# Reading a minibinder's interface with an Acinetobacter protein

The starting design is a 91-residue minibinder that lies along an extended strand of its target, a spore coat protein U/FanG domain-containing protein from Acinetobacter.

Starting design: MKFEIELEIKQGDKTKTITYEYDSDKNTTKEIGSKDKNGKLLNLNFYRIKAPELILEAEDAKGNKYKIRAKYSFEKDGDETKLVVAFSLLN

Target: MFKSMKLKTLCLSGCVFLNTQFVYAGSGSVSLKSEITLEPACLINQKNALQGEHIPQLGLLDFGEQGSAFTHASAILSNEFNNAISILCPEGSHVKVVFNAGLNATQVPPQFAAEYQRAMANGAGEYIAYQIYENNKAGKVLTPEASLDFLGGDEYVFRIYAEAVNLQSLSKGEYSDQITISVNF

Co-folded model of the target and the binder:
């Protein structure tokens, strides 16, 4: 004599995330429910960027080796995406892209501080002023207060041009800074 | 052991519900049903999954308790973005 048995166990468990639900049990199977929510994002070099998220590591601006008394150097962002930043946001979005001030914005050498908003540091109290631009020297200066503004739907592609300036006799060593990009849409 | 996992995916007011059969003995997962509410999910490449890993809990009629780790991600397949699921029984 074979009895068919329908077994049902509803278990609502505390999970780390909201709206997780549950479920029942039966001979040979157990039923569970799960829920996920999708958050809108743009693509920056083919990776998701959420609203207001700070994105590092889009490439390297390398001014190369310079003499301790160099006066001017230039660089273009180098990366594996044709040395470019590609931003693709959903159609209908109003995109605003901002570059932050970096790690040394309060330490721009006074001689350059009226025109330059960022500095590279050697970690020993010496600084080199630098500036970044959209595409080339004639392009928009990408100060921390500036933004690139465009409509979503089409890919927006640009390069970063940079200039470093100096009037000091600098110590040997590596001078560096870090900038992140953020997207509002 | 076989688990039937119903995943509800919310994209704004659109919802896709996918039912999976997860076999913990074979370590296999297959989609056994799906339905859409308020249209199909579109443009998944412009979305990130909020909280893509969680623990699901259930109890059978005998009182045995189960915990399943669920991991959800997007993978590119040519020009398309597809949902990838991974379930693992923890106990």
């Amino acid at each position: 004599m074979f009895k068919s048995m329908k077994l049902k166990t509803l278990c609502l468990s505390g999970c780390v995330f909201l709206n997780t639900q549950f479920v029942y049990a039966g001979s040979g199977s157990v039923s569970l429910k799960s829920e996920i929510t999708l958050e809108p994002a743009c693509l920056i070099n083919q990776k998701n960027a959420l609203q207001g998220e700070h994105i590092p590591q889009l490439g390297l601006l390398d001014f190369g080796e310079q003499g301790s008394a160099f006066t001017h150097a230039s660089a273009i962002l180098s990366n594996e995406f044709n040395n470019a930043i590609s931003i693709l946001c959903p159609e209908g979005s109003h995109v605003k892209v901002v570059f932050n001030a970096g790690l040394n914005a309060t330490q721009v050498p006074p001689q350059f501080a009226a025109e330059y908003q960022r500095a590279m540091a050697n970690g020993a109290g010496e600084y080199i002023a630098y500036q970044i631009y959209e595409n080339n020297k004639a392009g928009k200066v990408l100060t921390p207060e500036a933004s690139l503004d465009f409509l979503g739907g089409d890919e927006y592609v640009f390069r970063i041009y940079a200039e470093a300036v100096n009037l000091q006799s600098l110590s040997k060593g590596e001078y560096s800074d870090q900038i992140t990009i953020s997207v509002n849409f | 052991m076989k688990f039937e996992i119903e995943l509800e995916i919310k994209q704004g007011d659109k919802t896709k519900t996918i039912t999976y059969e997860y076999d913990s003995d074979k370590n296999t997962t297959k989609e056994i049903g799906s339905k859409d509410k308020n249209g199909k999910l579109l443009n998944l490449n412009f979305y990130r999954i909020k909280a893509p890993e969680l623990i699901l809990e259930a109890e059978d009629a005998k009182g045995n308790k189960y915990k399943i780790r669920a991991k959800y991600s997007f993978e590119k397949d040519g020009d398309e973005t597809k949902l990838v699921v991974a379930f693992s029984l923890l106990n």

The binder's first strand pairs backbone to backbone with target V30 through L38, while binder F46, R48 and K50 pair with target A41, E39 and T37. Hydrophobic side chains cover target V30, L32, I36 and L38. All structures and effects on binding here are computed, not measured.

Each mutant is made from the running best, initially this design. Residues are the binder's unless marked as the target's.

## E6L, L7I, E8I, A51D

E6 and E8 pair with the target strand, E8 near like-charged target E35. L7 touches target S34 through I36; loop residue A51 has no steady partner. True or false: this mutant would outperform the running best?

Prediction: False, the two would roughly tie, so it is not kept. L6 and I8 reach target K33 and the like-charge pairing disappears, but I7 packs less. Gains and losses may cancel.

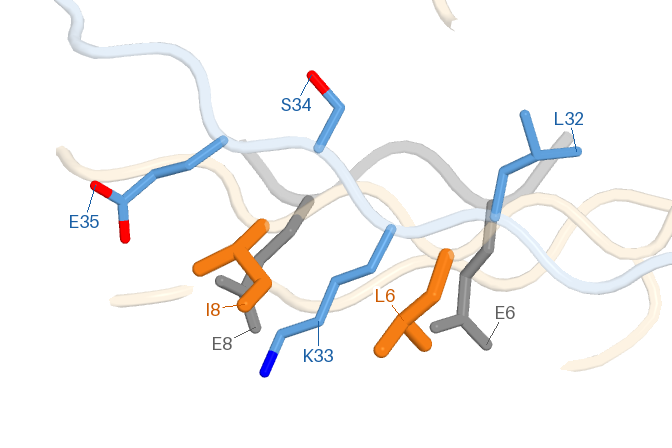
E8I and E6L beside target L32 through E35, with old side chains gray, new ones orange and target residues blue. Throughout, dashed lines are the polar contacts of just the one model drawn; the text goes by what most predictions agree on, which may be fewer bonds.

## E6D, L44M, L56I, E57Q

E6 and L56 contact target L32 and S34, while L44 grazes target L38 and E57 target L32. With these replacements, does binding go down?

Prediction: Yes, it drops. M44 settles against target L38 and the other contacts persist, leaving the decline unexplained.

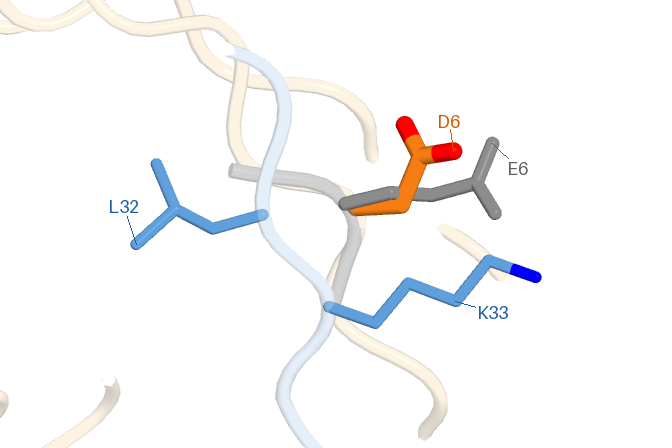
E6D beside target L32 and K33.

## K10I, L44Y, F46W, A51R

K10 forms a salt bridge with target E35. In the loops, F46 rests on target L43 and L88 through P90, while L44 and A51 make little contact. What affinity change is expected?

Prediction: A large decrease. I10 loses the bridge, W46 trades target L43 for target E91 and G153, and Y44 meets target L38. The lost charge pair and bulkier loop may both contribute.

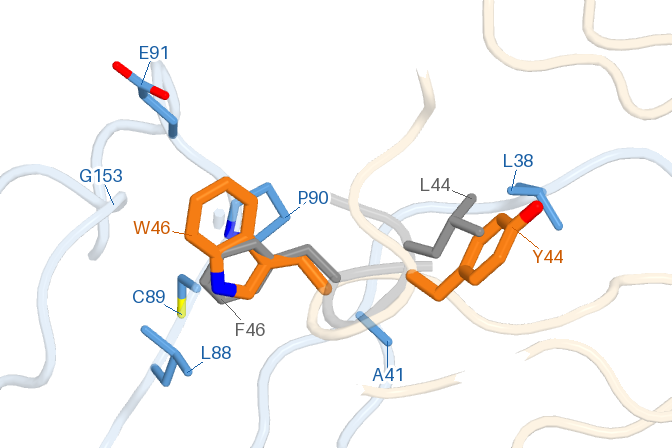
F46W and L44Y with target L38, A41, L88 through E91 and G153.

## Y47F, R48F, E59F

On strand 4, Y47 covers target L38 through P40, and R48 bridges to target E53 and hydrogen-bonds to target N48. E59 grazes target C11. Would this mutant lose grip?

Prediction: Yes, its grip would loosen. F47 preserves the packing, but F48 loses both of those polar links, which suggests arginine's charged tip matters.

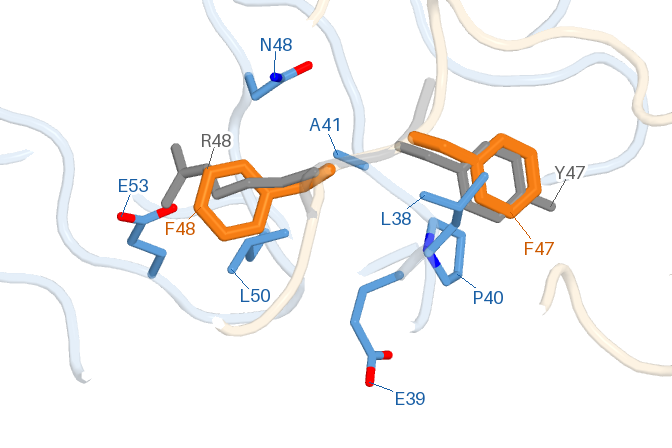
R48F and Y47F with target L38 through A41, N48, L50 and E53.

## E6R, I9E, Y47W, Y66R

E6 pairs with the target strand, I9 covers target I36 and L38, Y47 target L38 through P40, and Y66 target V30. Are these replacements enhancing, neutral or detrimental to affinity?

Prediction: Strongly detrimental. No reliable bound arrangement emerges. Placing charges against hydrophobic target residues is a plausible cause.

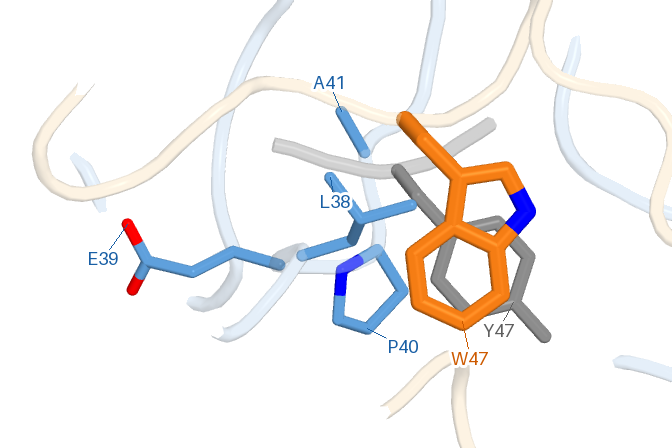
Y47W beside target L38 through A41.

## I9M, E57Q, Y72R, F74H

I9, with Y72 and F74 on strand 6, surrounds target I36 and L38. Y72 also hydrogen-bonds to target S34, and E57 brushes target L32. True or false: this mutant would bind better?

Prediction: False, it would fall far short. Its placement is uncertain, perhaps because arginine and histidine make a hydrophobic lining too polar.

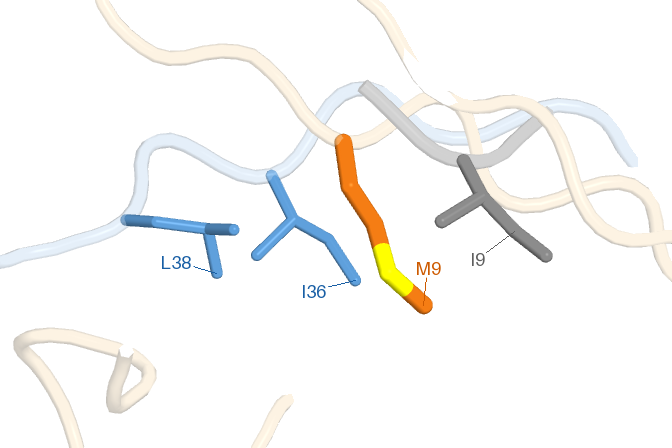
I9M beside target I36 and L38.

## L56F, A58G, E59R, D60N

On strand 5, L56 touches target L32 and S34, and A58 target L32. E59 and D60 only skim the target. If these replacements go in, does binding go down?

Prediction: No, it goes up, and this becomes the running best. F56 adds target K33, while G58 and R59 have no steady contact. Y66 reaches target L32 as F3 and I68 leave it. Repacking or removing two negative charges may help, but no replacement is tested alone.

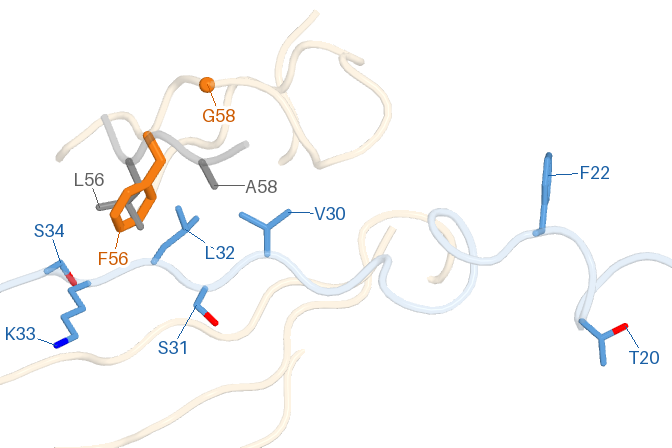
L56F and A58G with target T20, F22 and V30 through S34.

## M1K, L7R, Q11T

M1 now grazes target G28 and V30, L7 lies along target S34 through I36, and Q11 touches target L38. What is the expected affinity change?

Prediction: None to speak of, and the running best stays. R7 hydrogen-bonds to target S34 and T11 to the backbone of target L38, possibly offsetting lost packing.

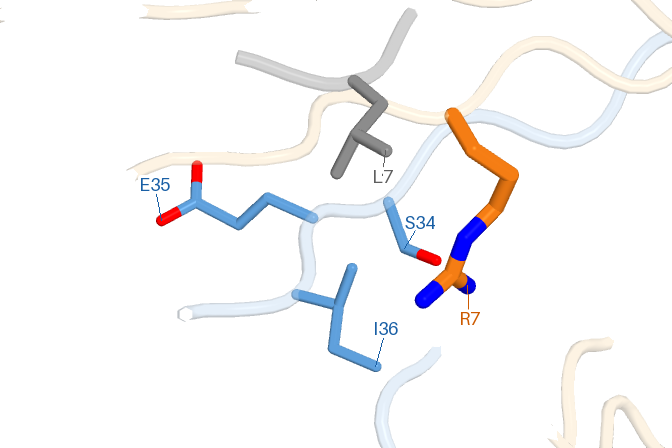
L7R beside target S34, E35 and I36.

## M1A, L7F, E8T

M1 makes only glancing contact, while L7 and E8 run alongside target S34 through I36. Would this mutant lose its hold?

Prediction: Yes, it would loosen greatly. T8 keeps the backbone pairing, but F7 merely brushes target S34, and Q11 leaves target L38. The ring may fit poorly, since reduced packing was tolerated in the mutant containing L7I.

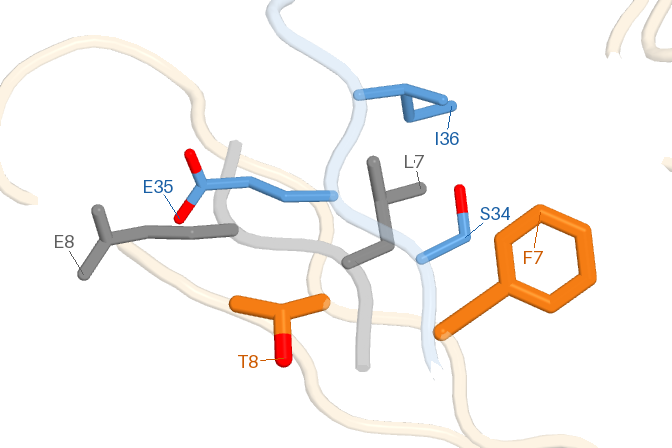
E8T and L7F beside target S34, E35 and I36.

## R48F, I49T, K50E, K62Q

R48 bridges to target E53, I49 touches target I36, and K50 meets target T37 and E39. Loop residue K62 has no steady partner. Is the effect enhancing, neutral or detrimental?

Prediction: Strongly detrimental. F48 loses the bridge and E50 disengages, although T49 still touches target I36. Weakening two nearby anchors probably contributes.

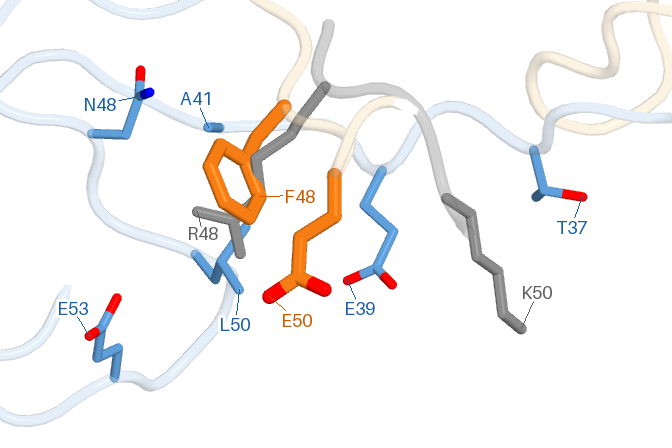
R48F and K50E with target T37, E39, A41, N48, L50 and E53.

## E4F, K10R, Y47I, K62M

E4 pairs with target V30 and L32, K10 bridges to target E35, Y47 spans target L38 through P40, and K62 is free. True or false: this mutant would outperform the running best?

Prediction: False, it would badly underperform. R10 keeps the bridge, F4 gains target S29 and M62 target Y24, but I47 stops covering target E39 and P40. The missing aromatic ring is a likely cost.

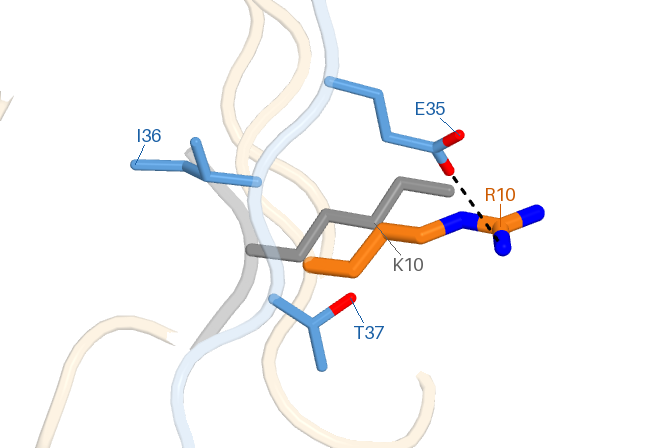
K10R beside target E35, I36 and T37.

## F3L, R48L, K50E, K62E

F3 rests on target V30, R48 bridges to target E53, and K50 lies against target T37 and E39; K62 is unengaged. Does binding fall with these replacements?

Prediction: Yes, steeply. L3 scarcely reaches target V30, L48 cannot form the bridge, and E50 sits near like-charged target E39. This acidic patch appears to prefer positive partners.

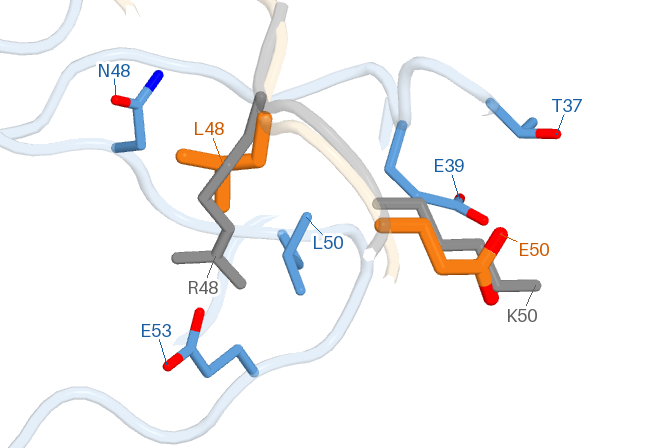
R48L and K50E with target T37, E39, N48, L50 and E53.

## I49T, A51Q, K62L

I49 presses on target I36, A51 grazes it, and K62 makes no lasting contact. How is affinity expected to change?

Prediction: A large decrease. T49 only skims target I36 through L38, and Q51 and L62 add no firm contact. Threonine may be too small and polar here, as both mutants carrying it fare much worse.

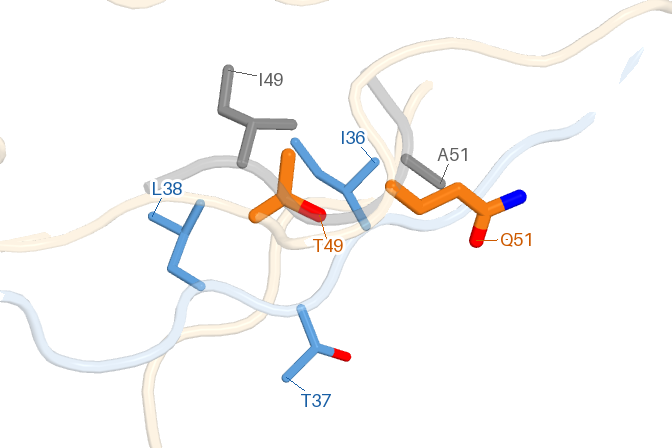
I49T and A51Q beside target I36, T37 and L38.

## E4D, L7M, I49L

E4 pairs with target V30 and L32, while L7 and I49 both touch target I36. If made, would this mutant lose grip?

Prediction: Yes, its grip would loosen sharply. There is no dependable complex to explain why. Aspartate and leucine generally favor strands less than the residues they replace, which might matter.

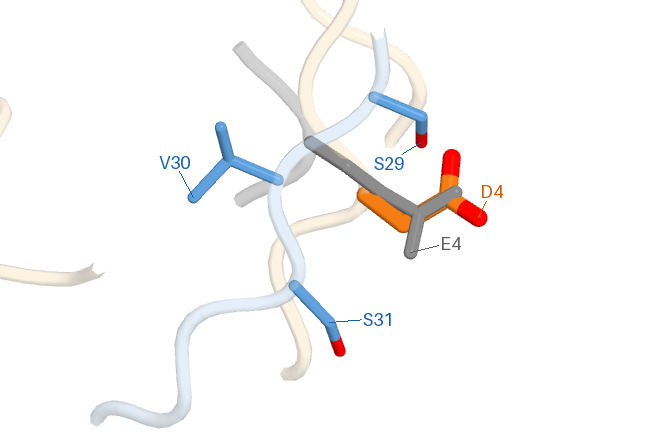
E4D beside target S29, V30 and S31.

## K2V, L7E, K50R

K2 and K50 make backbone bonds with target V30 and T37 respectively, and L7 contacts target S34 through I36. How does the effect classify: enhancing, neutral or detrimental?

Prediction: Strongly detrimental. R50 gains a salt bridge with target E39, but both backbone bonds vanish and E7 hardly reaches the target. New charge pairs apparently cannot offset these combined losses.

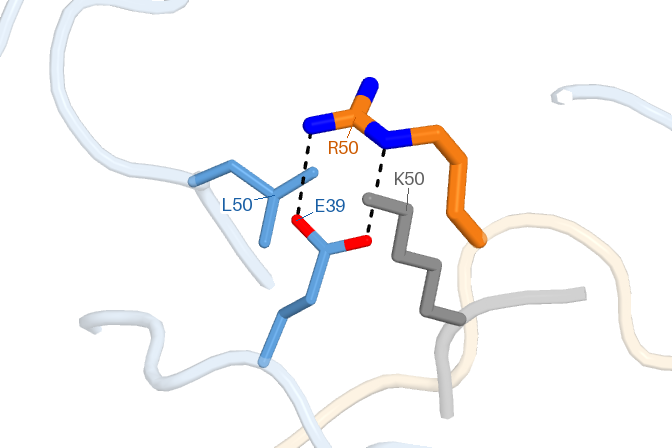
K50R near target E39 and L50, with the old binder laid onto the new pose.

## T19K, N45L, F56L

T19, on strand 2, has no steady contact. Loop residue N45 has a backbone hydrogen bond to target N48, and F56 covers target L32 through S34. True or false: this mutant would outperform the running best?

Prediction: True, and it becomes the running best. L45 keeps the bond and adds hydrophobic contact with target L43, while K19 stays unengaged. With leucine back at 56, F3 and I68 regain target L32, and I49 regains target L38. Fuller packing may explain the gain, though the credit cannot be divided.

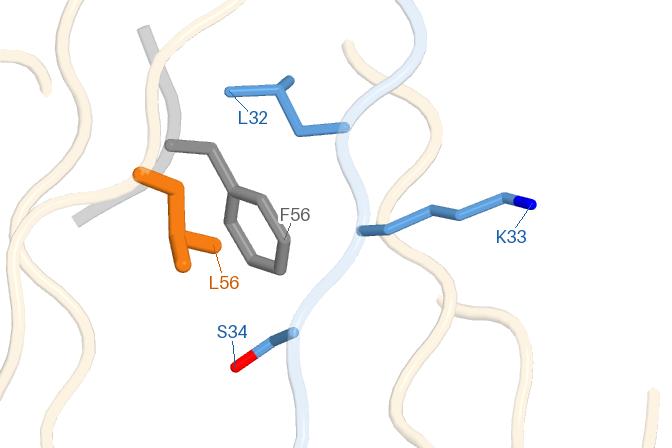
F56L beside target L32, K33 and S34.

## What this target wants from a binder

The best design overall is this last mutant, predicted to bind better than the start. It carries T19K, N45L, A58G, E59R and D60N.

Final design: MKFEIELEIKQGDKTKTIKYEYDSDKNTTKEIGSKDKNGKLLNLLFYRIKAPELILEGRNAKGNKYKIRAKYSFEKDGDETKLVVAFSLLN

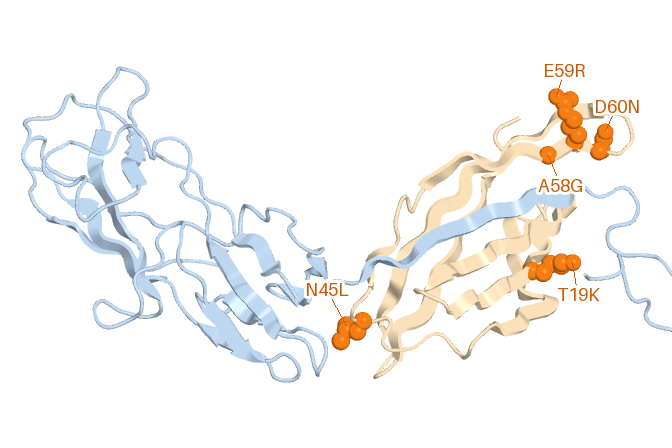
The final complex, with the target pale blue, the binder pale orange and side chains that differ from the start as orange spheres.

The predictions favor continuous backbone pairing through binder positions 4, 6, 8 and 10, extended by 46, 48 and 50. They favor hydrophobic cover for target V30, L32, I36 and L38, supplied by binder F3, I5, I9, I49, L56, Y66, I68, Y72 and F74. Nearby, they suggest leucine at 45, phenylalanine at 46 and an aromatic ring at 47. Positive side chains at 10, 48 and 50 suit target E35, E53 and E39 respectively.

They disfavor charged or polar residues in the hydrophobic lining, loss of arginine at 48, an acid at 50, and trading backbone bonds for salt bridges. Because every mutant combines several replacements, these preferences for single positions remain inferences.